A protein surface built mostly from helices, with aliphatic side chains lying among polar and charged ones, poses a problem of both shape and solvation: a binder has to fit its ridges and grooves while making up for the water it displaces. The site here was such a surface on a YbaB/EbfC DNA-binding family protein from Mycobacterium, and the binder was a nanobody (VHH) of 117 residues. None of these nanobodies was made or assayed, and both their structures and their binding outcomes were computed.

Target sequence: MTDDDSADLVGLANLLDRVAGEARSEGGLVEVKVDSRGRVTDVWLDDRVSRVPADQLAEAIAEVCGAAFNDRLDRLAEVISDYDRTHGLANGVLDHLHAAVDRLR

Starting nanobody: EVQLVESGGGLVQPGRSLTLSCAASGFTSDILYMGWYRQAPGKQRELVAAIIGPLPFYADSVKGRFTISRDNAKNSIYLQMNSLRPEDTALYYCAAEPSGDEEFEYWGQGTQVTVSS

In silico complex, binder last:
């Protein structure tokens, strides 16, 4: 890979870093946001969660975290595909990066 | 003061392993791109592996043998090099680009990896 190909990767890295994932539970009691690296950055709980048994709330939070994580992965794949359409990634790079996203699933 | 400091190079026999480390300090903004490059005598510098946002990328010549990883809390990246071959002999450089509008590249001074019988 040449230095010119490296410049394309730097541009893509900037876009990927801005990706975030998010998800909400049914009923809207739980919402979770994750950053581009998959770290949970926000958890929001509706006041009505005080009436939910703790085990059920914990399960809902875990499920919404997983959904937010997967939402992030879908958005990463979209950014990679859009970047390829506008800039043209070097031979094989698109497939390599999509495979890297799939490994995080 | 911005610094990239590589370590972990050395002389090893073919088939053995090495781990390279690169520690970044002095950056005022997040580092979005960090990568390992290498240059053998008489050849052009080439990209070996990089972390592109949250994703790893590898040159075809090292895919399956080398693994890049990143510790964002320490602003460090690592290159695990397995099944080393004589053709991997090179001076290995760490490079980093901070986030935002900056166009600057920062480079370490390099660490030598020599694979010889």
């Amino acid at each position: 890979m040449t230095d010119d190909d490296s410049a394309d990767l730097v541009g893509l890295a900037n876009l990927l870093d801005r990706v975030a994932g998010e998800a909400r539970s049914e009923g809207g009691l739980v919402e979770v946001k994750v950053d581009s690296r998959g770290r949970v950055t926000d958890v929001w709980l509706d006041d009505r969660v005080s009436r939910v048994p703790a085990d059920q709330l914990a399960e809902a939070i875990a499920e919404v975290c997983g959904a937010a994580f997967n939402d992030r992965l879908d958005r990463l794949a979209e950014v990679i595909s859009d970047y390829d359409r506008t800039h043209g990634l070097a031979n094989g790079v698109l497939d390599h990066l999509h495979a890297a996203v799939d490994r995080l699933r | 003061e911005v610094q990239l400091v590589e370590s972990g190079g050395g002389l090893v026999q073919p088939g053995r392993s090495l781990t390279l480390s690169c520690a970044a300090s002095g950056f005022t903004s997040d580092i979005l791109y960090m990568g390992w490059y290498r240059q053998a005598p008489g050849k052009q510098r080439e990209l070996v592996a990089a972390i592109i946002g949250p994703l790893p990328f590898y040159a075809d010549s090292v895919k399956g043998r080398f693994t890049i990883s990143r510790d964002n809390a320490k602003n460090s990246i690592y290159l695990q090099m397995n099944s080393l071959r004589p053709e991997d002999t090179a001076l290995y450089y760490c490079a980093a680009e901070p986030s935002g509008d900056e166009e600057f590249e920062y480079w370490g001074q390099g660490t030598q990896v020599t694979v010889s019988s």

Residues are numbered sequentially along each chain, not by an antibody scheme. Each design was made from the best one so far, called the reference, and compared with it. The starting nanobody was the first reference.

## Design 1: F57→M

Binder F57, in CDR2, lay against target M1, L9, V93, H96 and L97. F57→M appeared to impair predicted binding, and the reference stayed. The variant could not be placed reliably on the target, so its contacts were unknown. Methionine is hydrophobic too, but its flexible chain was probably a poor substitute for a broad, rigid ring bridging separate stretches of the target.

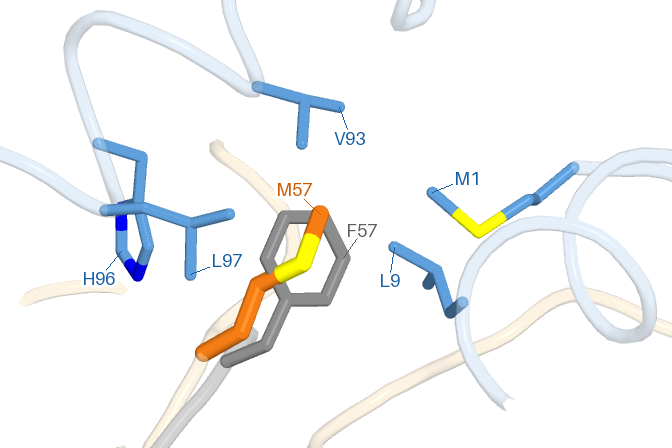
F57→M beside target M1, L9, V93, H96 and L97, with the old side chain gray, the new one orange and target residues blue. These views use one predicted model apiece and draw its polar contacts as dashes; the discussion ignores those that don't recur across predictions.

## Design 2: L55→I + Y58→R

In CDR2, L55 touched target L16, A100 and V101, while Y58 rested on target H96. Carrying L55→I + Y58→R, the nanobody was predicted to bind less readily, and neither substitution was kept. No dependable model of the complex emerged. Branching nearer the backbone at position 55 or a charge at 58 could have been responsible, but the pair did not separate them.

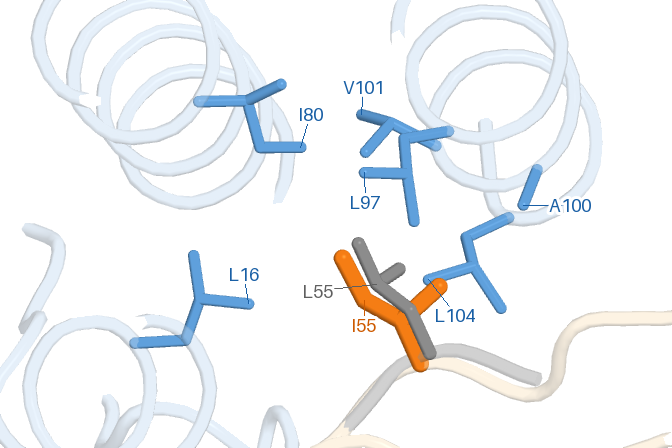
L55→I with target L16, I80, L97, A100, V101 and L104.

## Design 3: F104→L

Binder F104, in CDR3, had no consistent contact with the target. With F104→L installed, the nanobody was predicted to be a far superior binder, and it became the reference.

The new leucine packed against target V10. Elsewhere, binder Y33 gained contact with target A13, and binder K63 lost its hydrogen bond to target H96. The smaller, branched side chain plausibly fitted beside the valine in a way the flat ring could not, extending the nonpolar interface.

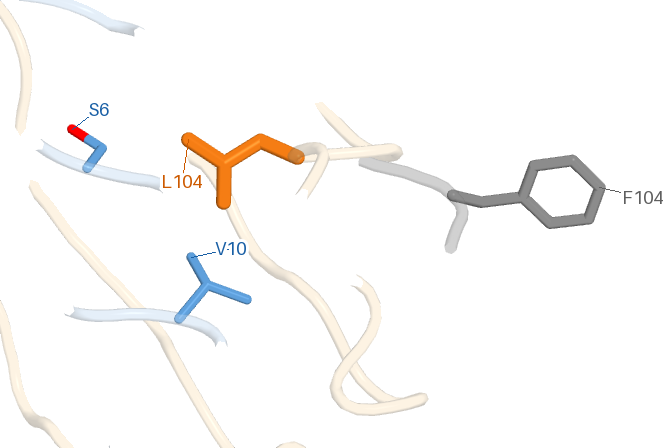
F104→L near target S6 and V10, with the old binder laid onto the new pose.

## Design 4: I52→D

Binder I52, in CDR2, covered target L9 and A13. In the I52→D variant, the modelled interaction was greatly weakened, and isoleucine was retained. The variant had no well-defined position on the target. A carboxylate here would probably have had to shed water against hydrocarbon side chains that offer no hydrogen bonds in return.

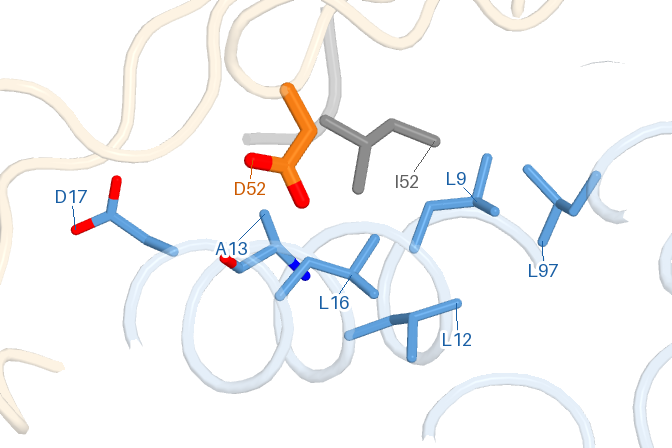
I52→D laid onto the earlier design's pose, near target L9, L12, A13 and L16.

## Design 5: L55→V

L55→V shortened the binder leucine that reached target L16, A100 and V101. When it was applied, predicted binding went down sharply, leaving the reference unchanged. No trustworthy arrangement of the complex was obtained. Since valine is also nonpolar, the result suggested that this position needed the reach and shape of leucine as well as its hydrophobicity.

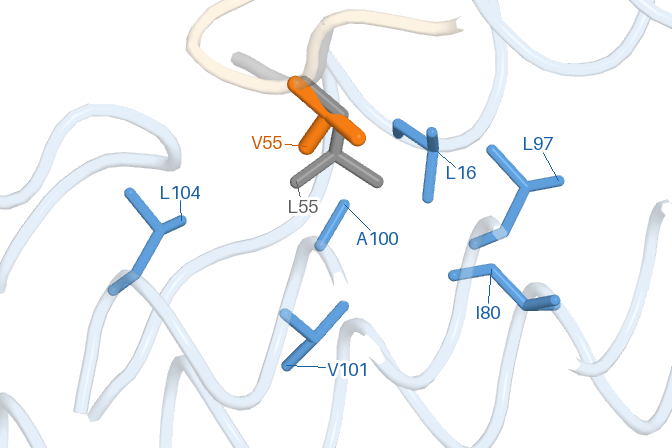
L55→V laid onto the earlier design's pose, near target L16, A100, V101 and L104.

## Design 6: E97→T

Binder E97, in CDR3, leaned on target V10. Swapped into the reference, E97→T boosted predicted binding and was carried forward alongside F104→L.

Threonine kept the contact with target V10, and the backbone of binder G100 gained a hydrogen bond to target N14. A compact, neutral side chain with a methyl group likely suited the valine better than a carboxylate did, and may have let CDR3 settle closer to the helix.

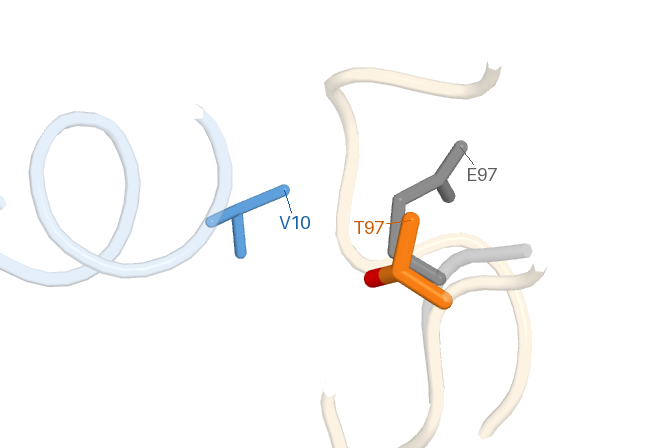
E97→T beside target V10.

## Design 7: F57→V

The ring of binder F57 still spanned target M1, L9, V93, H96 and L97. F57→V appeared to impair modelled binding severely and was not kept.

Valine reached only target V93 and H96, and binder Y33 came away from target L9 and A13. New hydrogen bonds, from the binder's P56 backbone to target H96 and from binder E102 to target N14, did not compensate. Valine was probably too small to bridge the patch as the ring had.

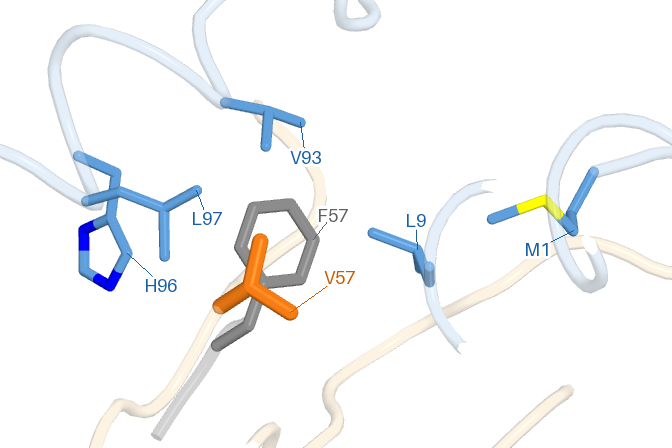
F57→V with target M1, L9, V93, H96 and L97.

## Design 8: G53→R

Binder G53, in CDR2, only grazed target A13. With G53→R, the nanobody was expected to bind far less readily, so glycine stayed. The complex was too uncertain to read contacts from. There may have been no room for arginine so near the helix, or the loop may have needed backbone angles that glycine adopts most easily.

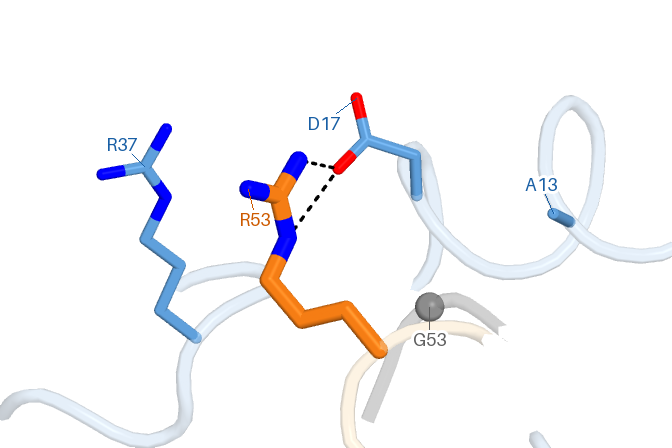
G53→R with target A13, D17 and R37.

## Design 9: Y58→K

In the reference, binder Y58 was hydrogen-bonded through its backbone to target H96. Installing Y58→K gave a far inferior predicted binder, which was set aside.

Lysine made only glancing contact with target H96, without the hydrogen bond. Binder Y33, Y37 and I52 also lost contact with target A13, D3 and L12, respectively. Lysine has the same backbone groups, so the tyrosine ring may have helped by holding this stretch of the binder in position.

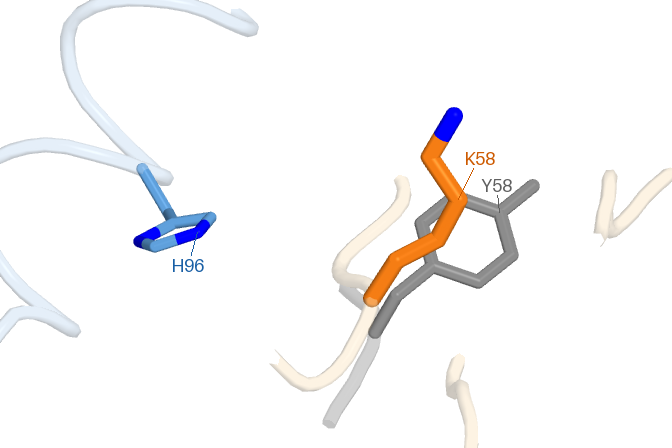
Y58→K beside target H96.

## Design 10: F57→Y

F57→Y added a hydroxyl to the binder ring that met target M1, L9, V93, H96 and L97. In this variant the computed interaction was roughly preserved, and the reference kept phenylalanine.

Tyrosine held on to target V93, H96 and L97 but not M1 or L9, and the bond from binder G100 to target N14 disappeared. Set beside methionine and valine, the result suggested that an aromatic ring mattered more than the exact set of neighbours it touched.

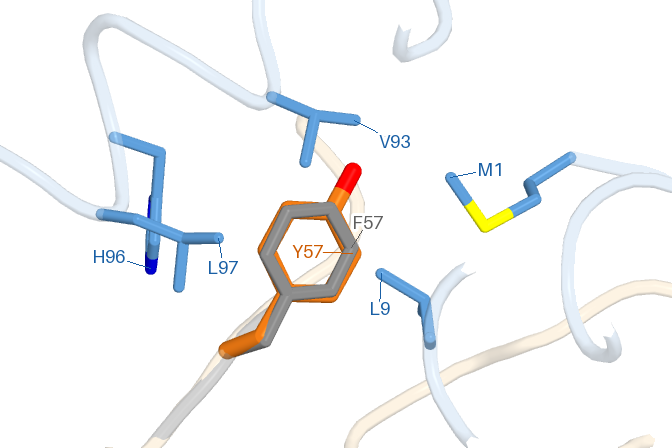
F57→Y with target M1, L9, V93, H96 and L97.

## Design 11: I52→D

In the reference carrying E97→T, binder I52 contacted target L9, L12 and A13. When I52→D was applied to this background, predicted binding again fell steeply, and the substitution was dropped. As before, no reliable complex was found, consistent with a charge being poorly tolerated against this nonpolar helix face.

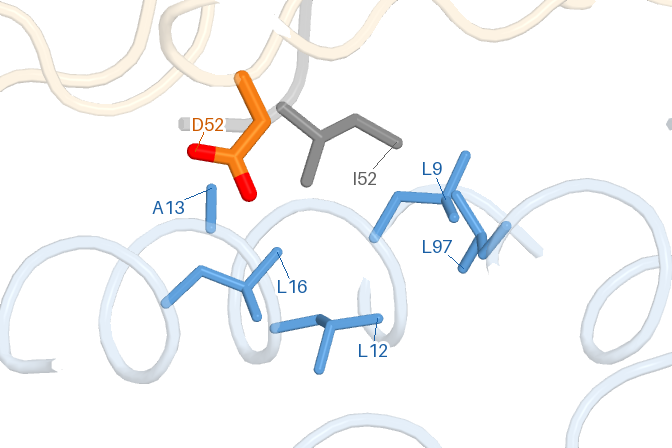
I52→D laid onto the earlier design's pose, with target L9, L12, A13, L16 and L97.

## Design 12: L104→R

Binder L104 sat against target V10. Introduced into the reference, L104→R impaired predicted binding and was not adopted.

Arginine found no lasting partner on the target. Binder L55 gained contact with target L97, but the losses included binder I52 against target L12 and the bond from binder G100 to target N14. The charged side chain presumably favored water over the valine.

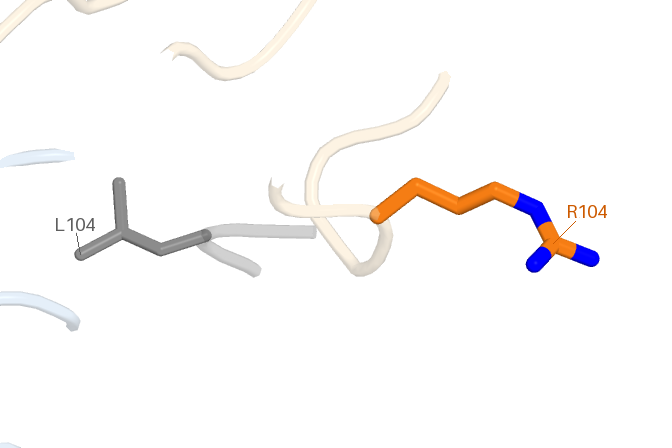
L104→R with the old binder laid onto the new pose and no target residue close enough to draw.

## Design 13: Y33→W

Binder Y33, in CDR1, lay across target L9, V10 and A13. Y33→W appeared to do great harm to predicted binding, so tyrosine remained.

Tryptophan touched only target V10. The backbones of binder G100 and D101 lost their hydrogen bonds to target N14, which bonded to binder E102 instead. The larger indole probably could not lie along the helix as tyrosine had, and may have displaced CDR3.

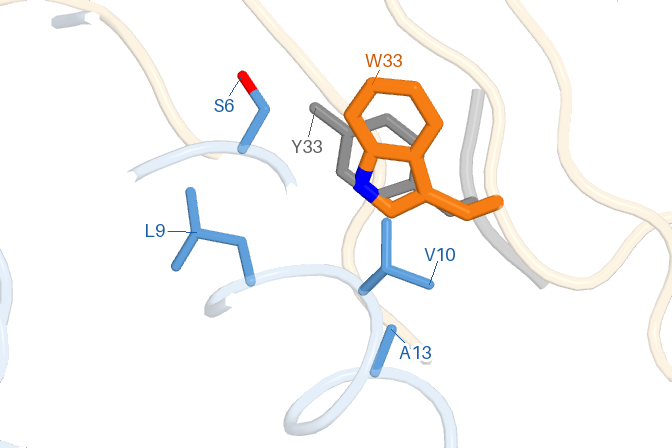
Y33→W with target S6, L9, V10 and A13.

## Design 14: P54→R + G100→D

Binder P54, in CDR2, touched target L76, and the backbone of G100, in CDR3, bonded to target N14. Bearing P54→R + G100→D, the nanobody was predicted to bind much less readily, and both substitutions were discarded.

The arginine formed a salt bridge with target D17 but also pressed against the like-charged target R37. The aspartate made no stable contact, and binder R45 lost its salt bridge to target D3. Charge repulsion or the altered backbone preferences of either loop could have outweighed the new ion pair, and the blame could not be assigned to one substitution.

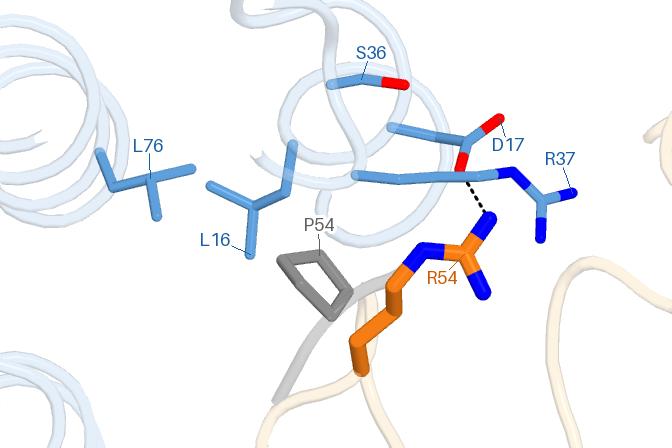
P54→R with target L16, D17, S36, R37 and L76.

## Design 15: L104→G

L104→G removed the binder side chain that met target V10. Once it was applied, computed binding dropped a long way, and leucine was retained.

Glycine made no persistent contact. Binder Y33 and Y37 parted from target L9 and D3, and binder Y58 lost its backbone bond to target H96. Phenylalanine, arginine and glycine had all failed to engage the valine, which suggested a need for a medium-sized aliphatic group.

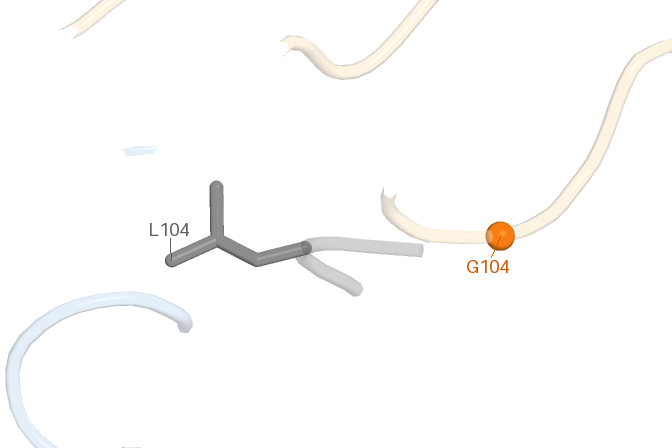
L104→G with the old binder laid onto the new pose and no target residue near enough to show.

## Design 16: L32→P + P56→L

Binder L32, in CDR1, rested on target N14 and D17, while P56, in CDR2, just brushed target H96 and A100. Swapped in together, L32→P + P56→L boosted predicted binding, and this design became the reference.

The new proline kept the old contacts and added target A13, whereas the new leucine only skimmed target A100 and R103. Target H96 gained a hydrogen bond to binder D60 and lost the one to binder Y58. Less favorably, binder F57 left target L97, and binder D30 came near the like-charged target D17. Proline may have stiffened CDR1 against the helix, or removing a proline may have relaxed CDR2, but neither substitution was examined alone.

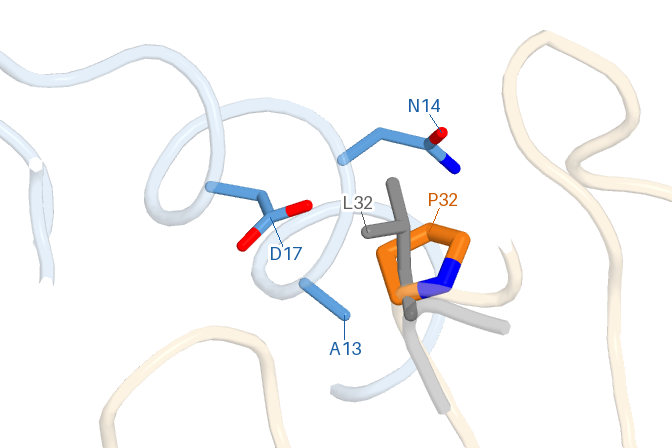
L32→P with target A13, N14 and D17.

## Design 17: L55→R

Binder L55 now nestled among target L16, A100, V101 and L104. L55→R gave a far inferior binder in the prediction and was rejected. No credible placement on the target was found. Arginine would likely have forced a long, charged group into a nonpolar pocket where even valine had been a poor fit.

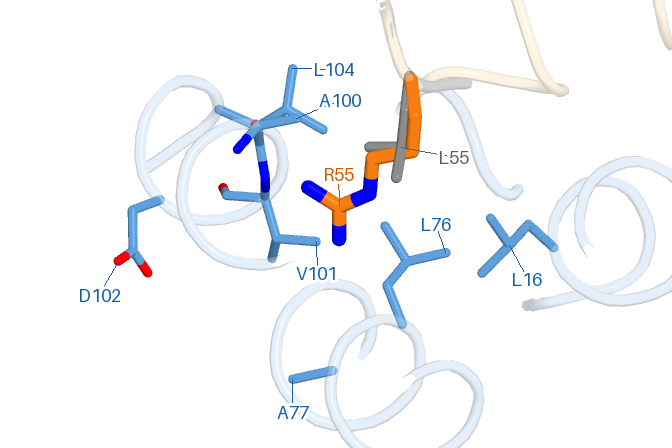
L55→R laid onto the earlier design's pose, near target L16, L76, A100, V101 and L104.

## Design 18: P54→A

Binder P54 now contacted target L16, S36, R37 and L76. In the P54→A variant, the predicted interaction was weakened, and proline stayed. Alanine made only faint contact with target R72 and L104. The proline ring probably both filled this edge of the site and shaped the CDR2 turn, which neither alanine nor the earlier arginine would be expected to reproduce.

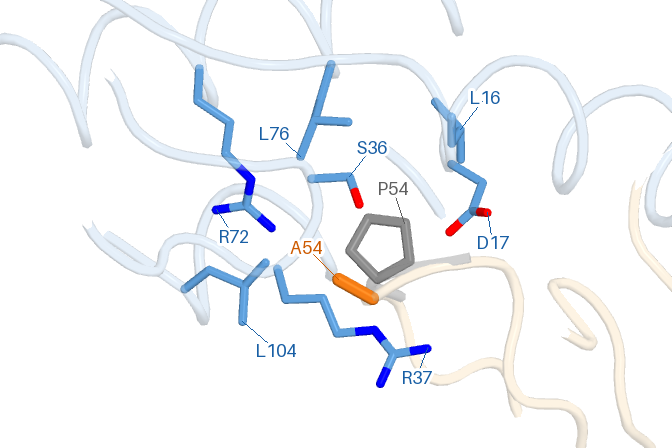
P54→A with target L16, S36, R37, R72, L76 and L104.

## The final design and the preferences of the site

The best design overall was design 16, carrying L32→P + P56→L + E97→T + F104→L. It was predicted to bind far better than the starting nanobody, and its interface was modelled with confidence.

Final sequence: EVQLVESGGGLVQPGRSLTLSCAASGFTSDIPYMGWYRQAPGKQRELVAAIIGPLLFYADSVKGRFTISRDNAKNSIYLQMNSLRPEDTALYYCAATPSGDEELEYWGQGTQVTVSS

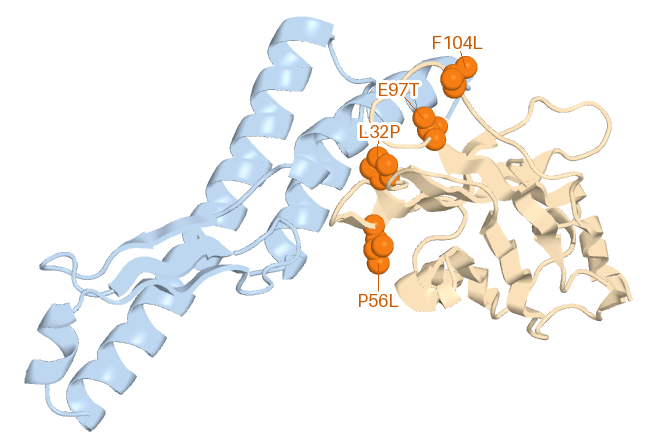
The whole final complex, with the target pale blue, the binder pale orange and the side chains that differ from the start as orange spheres.

The predictions favored closely fitted nonpolar side chains at the centre of the interface, many of them from CDR2. Binder I52 covered target L9, L12 and A13, and binder L55 reached target L16, A100, V101 and L104. Binder position 57 did best with an aromatic ring near target H96, either phenylalanine or tyrosine. Around these, glycine was preferred at 53, proline at 54 and tyrosine at 58.

Near target V10, the favored binder residues were tyrosine at 33, threonine at 97 and leucine at 104. Binder P32 and L56 were supported only as a pair. Polar contacts completed the final model, linking binder R45, Y37, D60 and the G100 backbone to target D3, S6, H96 and N14, respectively, although their separate contributions were not established.

The predictions argued against charge at binder positions 52, 55 and 104, against shrinking the side chains at 54, 55 and 57, and against arginine at 53 or tryptophan at 33. At 104, both phenylalanine and glycine fell far short of leucine. New hydrogen bonds or a new salt bridge did not improve predicted binding in designs that gave up the nonpolar fit.